Fitting an antibody to an acidic helical surface

How does an antibody grip a surface rich in carboxylates? These groups are well solvated, and covering them is costly unless the binder makes up for the water it displaces. The target here, an addiction module component, poses that problem on helices where aspartate and glutamate mingle with aromatic, aliphatic and basic side chains.

The target sequence is: MSDELVAELEQIQAAYKAAVEAWIVAIKEEEALVSTAPKSIEDIDKWEDAHFREDDARNKVIELKQQYEDGLREKFFNF

The starting antibody Fv is: VH: QVQLQESGPGLVKPSQTLSLTCSFSGFSLSADYSRLGWIRQPSGKGLEWLAHIGLFGSKDYNPSLKSRLTISKDTSKNQVSLKITSVTAADTAVYFCAHRKAGRHYFDYWGQGTLVTVSS VL: DIQMTQSTSSLSASVGDRVTITCRASQSVLKFLNWYQQKPGKAVKLLIYYNNRLQSGVPSRFSGSGSGTDYTLTISSLQQEDFATYFCQQTLDDPTTFGQGTKLEIK

Structure prediction before any mutation:
């Protein structure tokens, strides 16, 4: 039981780190597109897609953070 | 009220191109960052995600099928279309149109599906 | 790609029974796991998202649980309208993938 919890916590931590890195990339992509005036419908589509990807990445980080915090509470405070 | 309705040819011969259309209504596309996608189900088998299109035009494809897939939209008709080239019997399936919102990692609305059979 | 396996393709039960349907992932999906209900000729319906969150309008007799690679959908008291096929879906890694389905037949 506790060995399984420790292994799960390590997996969540690794996934959280990867999700944060992906979120940073998505933020930078959206920020770069917002800083230029759109010249075509394709430019608008790129910006809207970047926002969609940023929102998806952000919500994955939030969910993984919640899972990690819950796992830590179980390990150290719930017997 | 959100509605999605698939339409397709029913029967397609091998090596031809399969064309599908999803007509949608009942939601605002301009306020939401949404995608409409295609998911298929061969008889007695699981679901397979094929492609998404953002309602502002961005496209994603299942990498295993990407070379045969084209997704497009027609905003004047509230339609999303999928084409699959060079079909074989393996492409026989029920084809579903499905919706998801940005930040939501699930498909909240689906159409009823349309059966496509690939047969000589 | 993460493979999702529902090892039971068909399951029979009676009205009032507690039913569990299982789904196994080829690697941990960290509770990024959804459940859907499919009835013939009907639109697929989302039941459970993110492992254990009940979609609005879904009866409370449906629940999800699990962690790591092993997940379950539970129907606490089976009703006649619950005859359907049930699919799991992982959304941790792209491409998103689904199980083969478990058909629930009511005796």
């Amino acid at each position: 039981m506790s060995d399984e919890l420790v292994a799960e916590l390590e997996q969540i931590q690794a996934a959280y780190k990867a999700a944060v890195e992906a979120w940073i990339v998505a933020i930078k992509e959206e920020e770069a597109l917002v800083s230029t005036a759109p010249k075509s419908i394709e430019d608008i589509d790129k910006w809207e897609d970047a926002h969609f990807r940023e929102d998806d990445a952000r919500n994955k980080v939030i969910e993984l953070k919640q899972q990690y915090e819950d796992g830590l509470r179980e390990k150290f405070f719930n017997f | 009220q959100v509605q999605l309705q698939e339409s397709g040819p029913g029967l397609v011969k091998p090596s031809q191109t399969l064309s599908l259309t999803c007509s949608f209504s009942g939601f605002s596309l301009s306020a939401d960052y949404s995608r409409l996608g295609w998911i298929r189900q061969p008889s007695g088998k699981g679901l397979e995600w094929l492609a998404h299109i953002g309602l502002f035009g961005s496209k994603d494809y299942n990498p295993s099928l990407k070379s045969r897939l084209t997704i497009s939209k027609d905003t004047s008709k509230n339609q999303v279309s999928l084409k699959i080239t060079s079909v074989t019997a393996a492409d026989t399936a029920v084809y579903f149109c499905a919706h998801r919102k940005a930040g939501r990692h699930y498909f909240d609305y689906w159409g009823q599906g349309t059966l496509v059979t690939v047969s000589s | 790609d993460i493979q999702m396996t529902q090892s039971t393709s068909s399951l029979s039960a009676s009205v009032g029974d507690r039913v569990t349907i299982t789904c196994r992932a080829s690697q941990s999906v960290l509770k990024f796991l959804n459940w859907y209900q499919q009835k013939p000729g009907k639109a697929v319906k989302l039941l459970i998202y993110y492992n254990n969150r009940l979609q609005s309008g879904v009866p409370s007799r449906f629940s999800g649980s699990g962690s790591g690679t092993d997940y379950t959908l539970t129907i606490s008291s089976l009703q006649q309208e619950d005859f359907a096929t049930y699919f799991c879906q992982q959304t941790l890694d792209d491409p998103t993938t689904f199980g083969q389905g478990t058909k629930l037949e009511i005796k």

Residues are numbered sequentially along each chain, and binder residues carry the prefix VH or VL. Each variant is compared with the parent sequence, the best design so far. All structures are predicted, and every outcome is computed from them rather than measured.

What happens when VH R35E reverses a charge in CDR-H1? The modelled interface deteriorates. The arginine rests against target F52, though close to the like charge of target R53. Glutamate might seem to relieve that repulsion, but the variant has no reliable placement, perhaps because another acid suits this surface poorly.

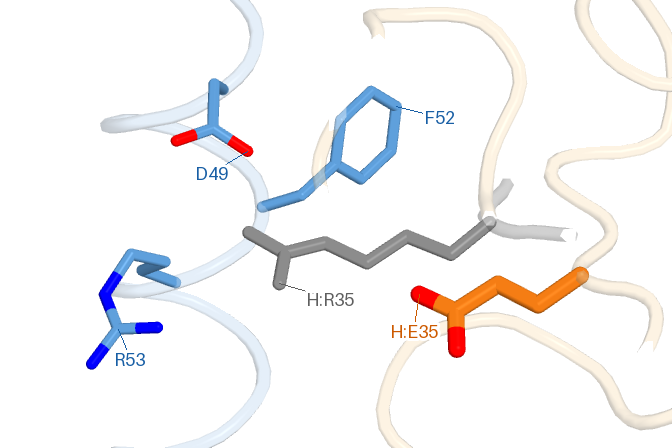
VH R35E is shown with the old side chain gray, the new one orange, and target D49, F52 and R53 blue. Here and below, any dashes link polar atoms that lie close in one sampled model; the description keeps to bonds found in a majority of the models.

How about trading a CDR-H1 ring for a smaller, branched side chain, with VH Y33L? The modelled interface improves, and the edit enters the parent sequence. Tyrosine touches target E48, H51 and F52, whereas leucine keeps only H51, and VL L30 loses target Q11. These contacts do not explain the gain.

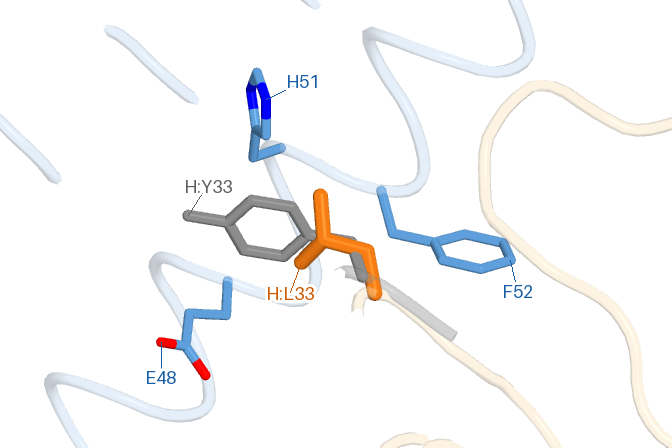
VH Y33L is shown with target E48, H51 and F52.

What comes of combining VH R35F, F56K and R104G? Together they make the modelled interface deteriorate. In CDR-H2, the lysine forms salt bridges to target D45 and E48, which phenylalanine simply lay against. But VH F35 gives up arginine's pairing with target D49 and its contact with F52, while VH position 104 only grazes target D56 either way. The losses plausibly outweigh the new ion pairs, though no edit is isolated.

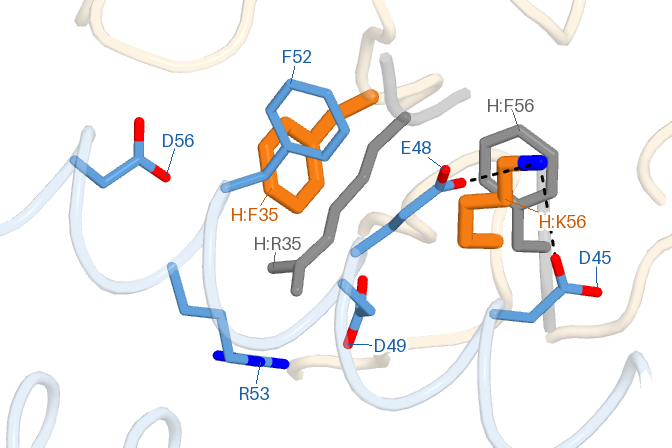
VH F56K and R35F are shown with target D45, E48, D49, F52, R53 and D56.

Where does VL F32P, in CDR-L1, take the design? The modelled interface deteriorates sharply, leaving no dependable pose. The phenylalanine lies across target K60, E63 and L64. Proline probably cannot cover that patch, and it also constrains the loop's backbone.

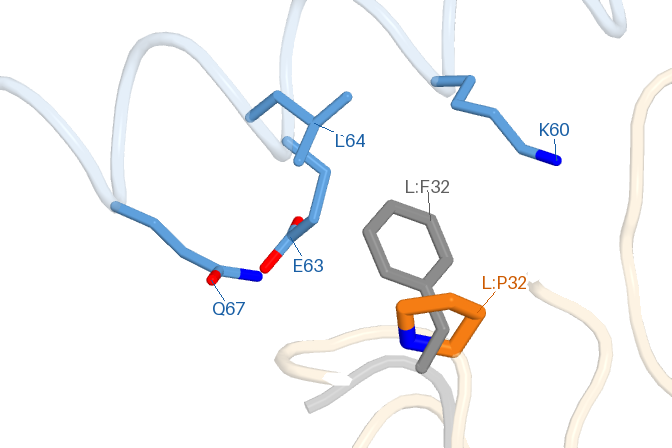
VL F32P is laid onto the parent's pose beside target K60, E63, L64 and Q67.

What if VH S58A, VH K101P and VL N52S arrive together? There is a large deterioration in the modelled interface, and the placement becomes uncertain. In the parent, VH S58 hydrogen-bonds to target D49, VH K101 brushes target F52, and VL N52 has no lasting partner. Proline may distort CDR-H3, but the effects cannot be separated here.

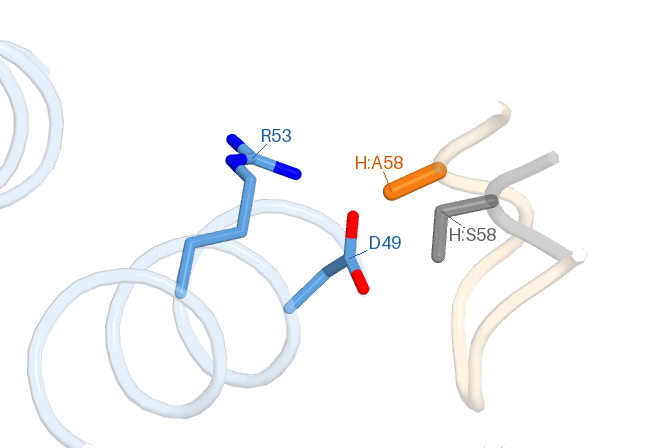
VH S58A is shown with target D49 and R53.

How does CDR-H2 respond to VH S58R with VH K59Y? The modelled interface deteriorates greatly, with no trustworthy arrangement predicted. The serine sits against target D49, while the lysine only skims target R53. Arginine near an acid looks attractive, but there may be too little room for it.

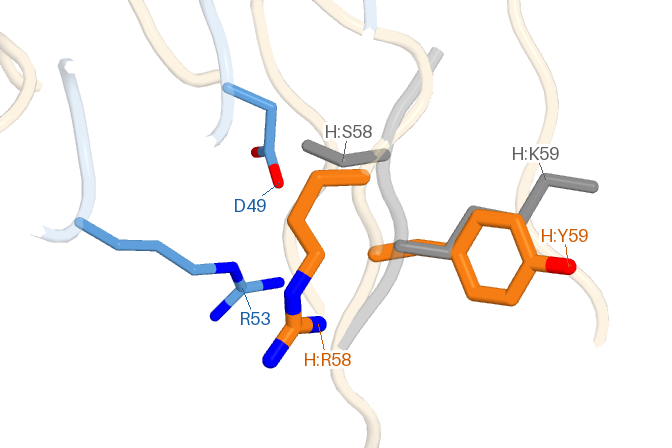
VH S58R and K59Y are laid onto the parent's pose beside target D49 and R53.

And VH D32F together with VL Q55E? The modelled interface improves, and both edits are carried forward. Where the CDR-H1 aspartate had no stable partner, phenylalanine settles against target W47, E48 and H51. Nearby, VH L33 gains a backbone hydrogen bond to target E48 and contact with F52, and VH R35 pairs with target E48. VL position 55 stays out of contact, so replacing an acid with a ring beside target aromatics is the likelier cause, although it is not tested alone.

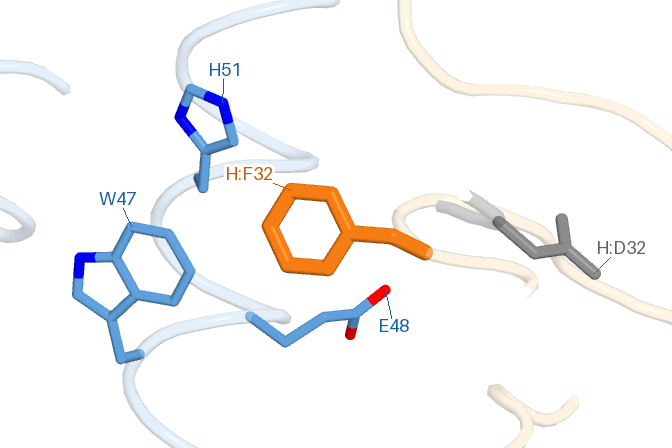
VH D32F is shown with target W47, E48 and H51.

What does a positive charge in CDR-H3, VH G103K, do? It makes the modelled interface deteriorate severely. Glycine hydrogen-bonds through its backbone to target D56 and N59, and the lysine variant cannot be placed reliably. Such a close approach probably leaves no space for a long side chain, whatever its charge.

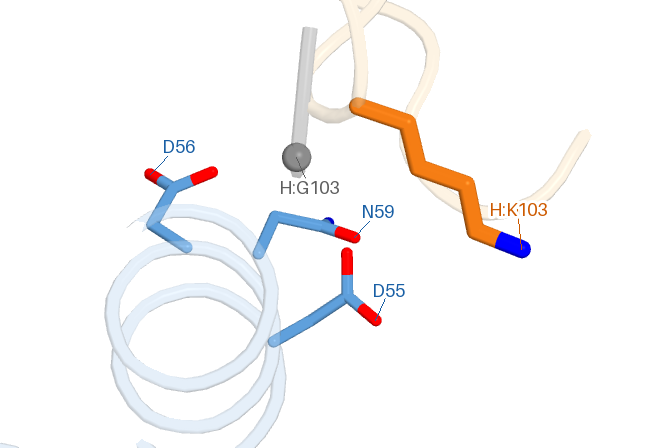
VH G103K is shown with target D55, D56 and N59.

How do VH A102H, VL L30T and VL F32N fare as a group? The modelled interface deteriorates steeply, and no clear pose emerges. In the parent, VH A102 fits against target F52 and D55, while the two VL residues share target L64 within a broader patch. Crowding in CDR-H3 and loss of nonpolar surface in CDR-L1 could both contribute.

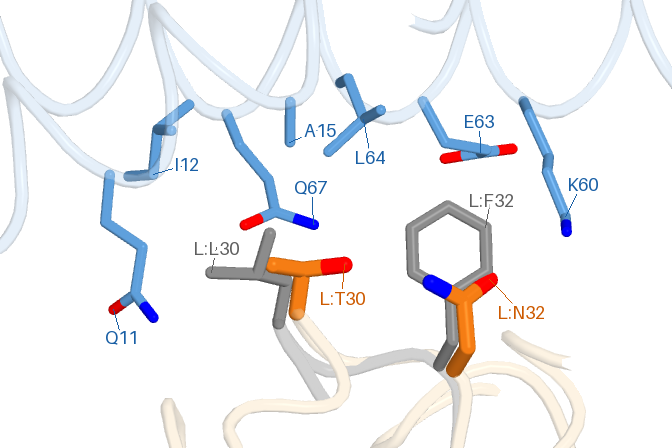
VL L30T and F32N are laid onto the parent's pose beside target Q11, I12, A15, K60, E63, L64 and Q67.

What follows from VL Y50K in CDR-L2? The modelled interface is essentially unchanged, and the parent sequence stays. Tyrosine leans on target E63, whereas lysine hardly reaches it, and VH hydrogen bonds to target D45 and N59 disappear. Opposite charges in the same neighbourhood need not pair.

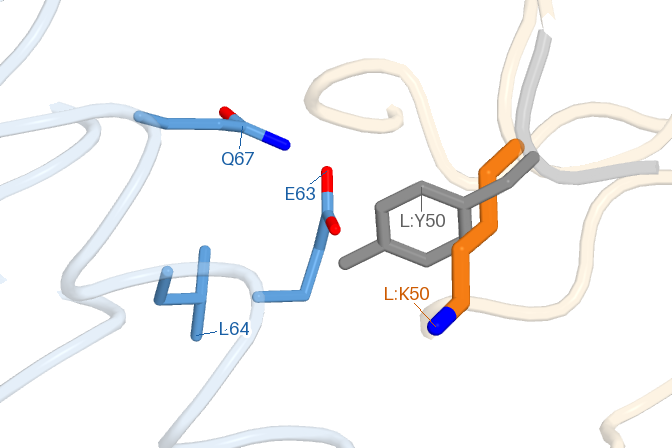
VL Y50K is shown with target E63, L64 and Q67.

What about VH R35W with VH A102L? The modelled interface deteriorates markedly, with no settled pose. Both original residues touch target F52, and the arginine also bridges to target E48 and D49. Tryptophan cannot supply those ion pairs, and leucine may overfill alanine's space.

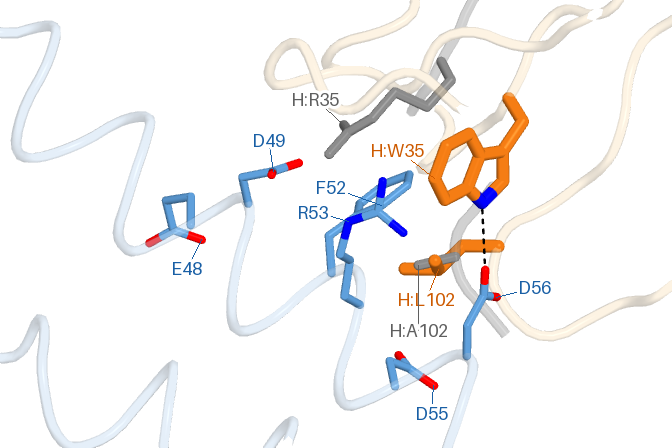
VH R35W and A102L are shown with target E48, D49, F52, R53, D55 and D56.

What is the effect of VH F32S, L33Y and A102N? The modelled interface deteriorates by a wide margin. Asparagine adds hydrogen bonds to target D55 and the F52 backbone. However, serine abandons target W47, E48 and H51, tyrosine keeps only target F52, and VH R35 loses its salt bridges. The new bonds apparently cannot offset the disruption of CDR-H1.

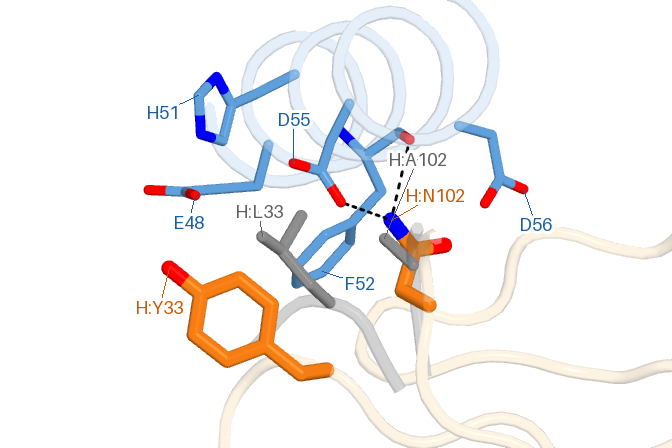
VH A102N and L33Y are shown with target E48, H51, F52, D55 and D56.

How does the pair VH R35N and VL F32D turn out? The modelled interface deteriorates heavily, and its geometry is uncertain. The edits remove the charge facing target E48 and D49, and put an acid where a ring covered target K60, E63 and L64. Either could be costly.

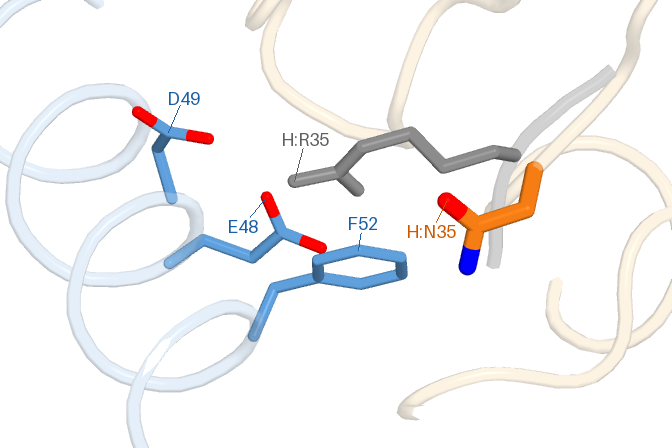
VH R35N is laid onto the parent's pose beside target E48, D49 and F52.

What do VH S58A, VH H105F and VL N51T bring? The modelled interface improves, and all three join the parent sequence. In CDR-H3, phenylalanine covers target D56, N59 and K60 as histidine did, without its hydrogen bonds. Alanine retains serine's backbone bond to target D45 and contact with D49, so that hydroxyl seems dispensable. VL position 51 stays off the target, but neighbouring VL Y50 gains hydrogen bonds to target Q67 and the E63 backbone. The credit belongs to the combination.

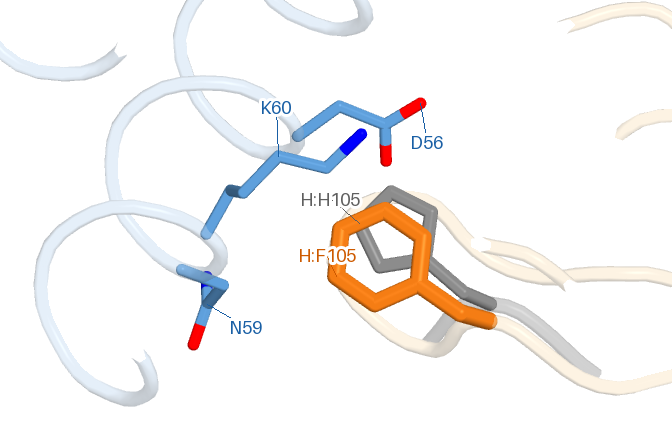
VH H105F is shown with target D56, N59 and K60.

Where do VH L33Y, G57D and A58K lead? To a large deterioration of the modelled interface, without a reliable pose. Tyrosine reverses an earlier gain, aspartate replaces a glycine near target D45, and lysine replaces an alanine lying against target D49. Repulsion and crowding are both plausible.

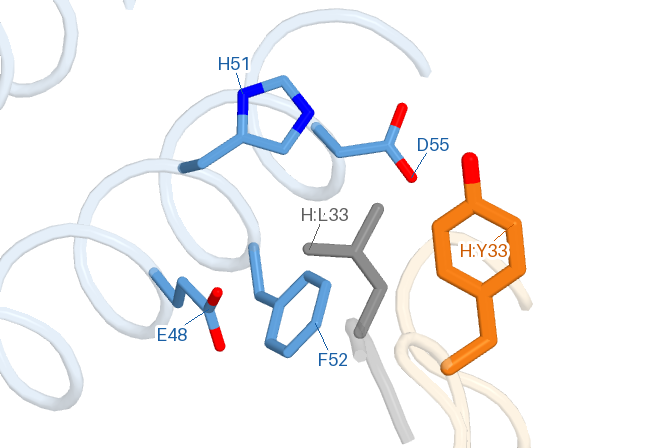
VH L33Y is shown with target E48, H51, F52 and D55.

What changes with VL R53H in CDR-L2? The modelled interface holds about level, and the edit is not kept. Arginine's salt bridge to target E63 vanishes and histidine finds no lasting partner, suggesting that this ion pair contributes little.

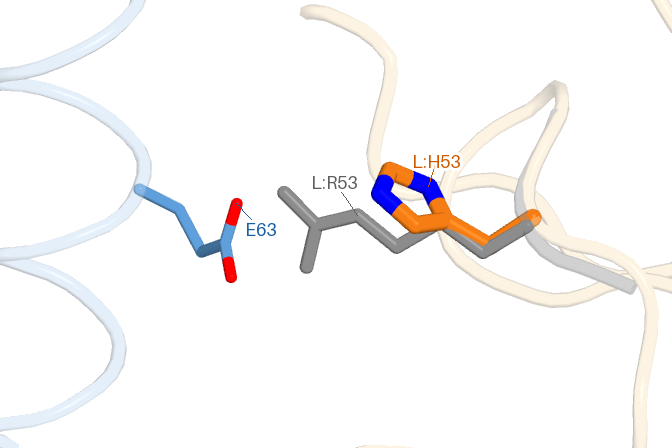
VL R53H is shown with target E63.

The best design overall carries VH D32F, Y33L, S58A and H105F with VL N51T and Q55E. Its modelled interface is greatly improved over the start, and is predicted with moderate confidence.

Its sequence is: VH: QVQLQESGPGLVKPSQTLSLTCSFSGFSLSAFLSRLGWIRQPSGKGLEWLAHIGLFGAKDYNPSLKSRLTISKDTSKNQVSLKITSVTAADTAVYFCAHRKAGRFYFDYWGQGTLVTVSS VL: DIQMTQSTSSLSASVGDRVTITCRASQSVLKFLNWYQQKPGKAVKLLIYYTNRLESGVPSRFSGSGSGTDYTLTISSLQQEDFATYFCQQTLDDPTTFGQGTKLEIK

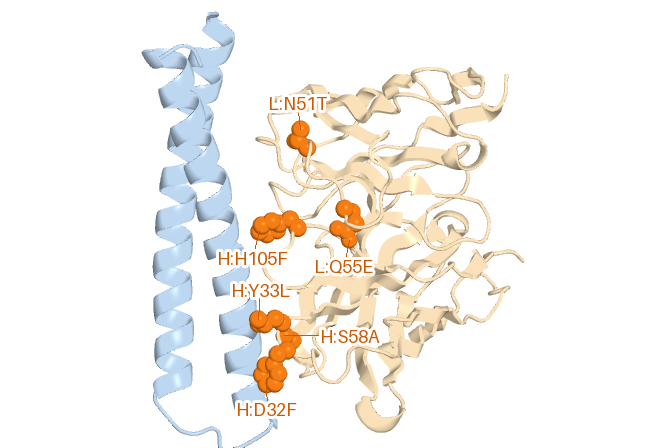
The final complex is shown with the target pale blue, the binder pale orange, and side chains that differ from the start as orange spheres.

So what does this target want from a binder? The predictions favor nonpolar coverage along the helical face: VH F32 on target W47 and E48, VH L33 on target H51 and F52, VH F105 over target D56, N59 and K60, and VL F32 and L30 around target L64. They favor keeping VH R35 opposite target E48 and D49. VH R100 also pairs with target D56, though it is never varied. Small residues appear to suit the close approaches at VH positions 58, 102 and 103.

The predictions argue against replacing VH R35 or the VL F32 ring, restoring tyrosine at VH position 33, or putting long side chains at those tight spots, though several of these lessons rest on combined edits. Even on this acidic surface, no variant that introduces a lysine or arginine improves the modelled interface, which suggests that a charge helps only where it also fits.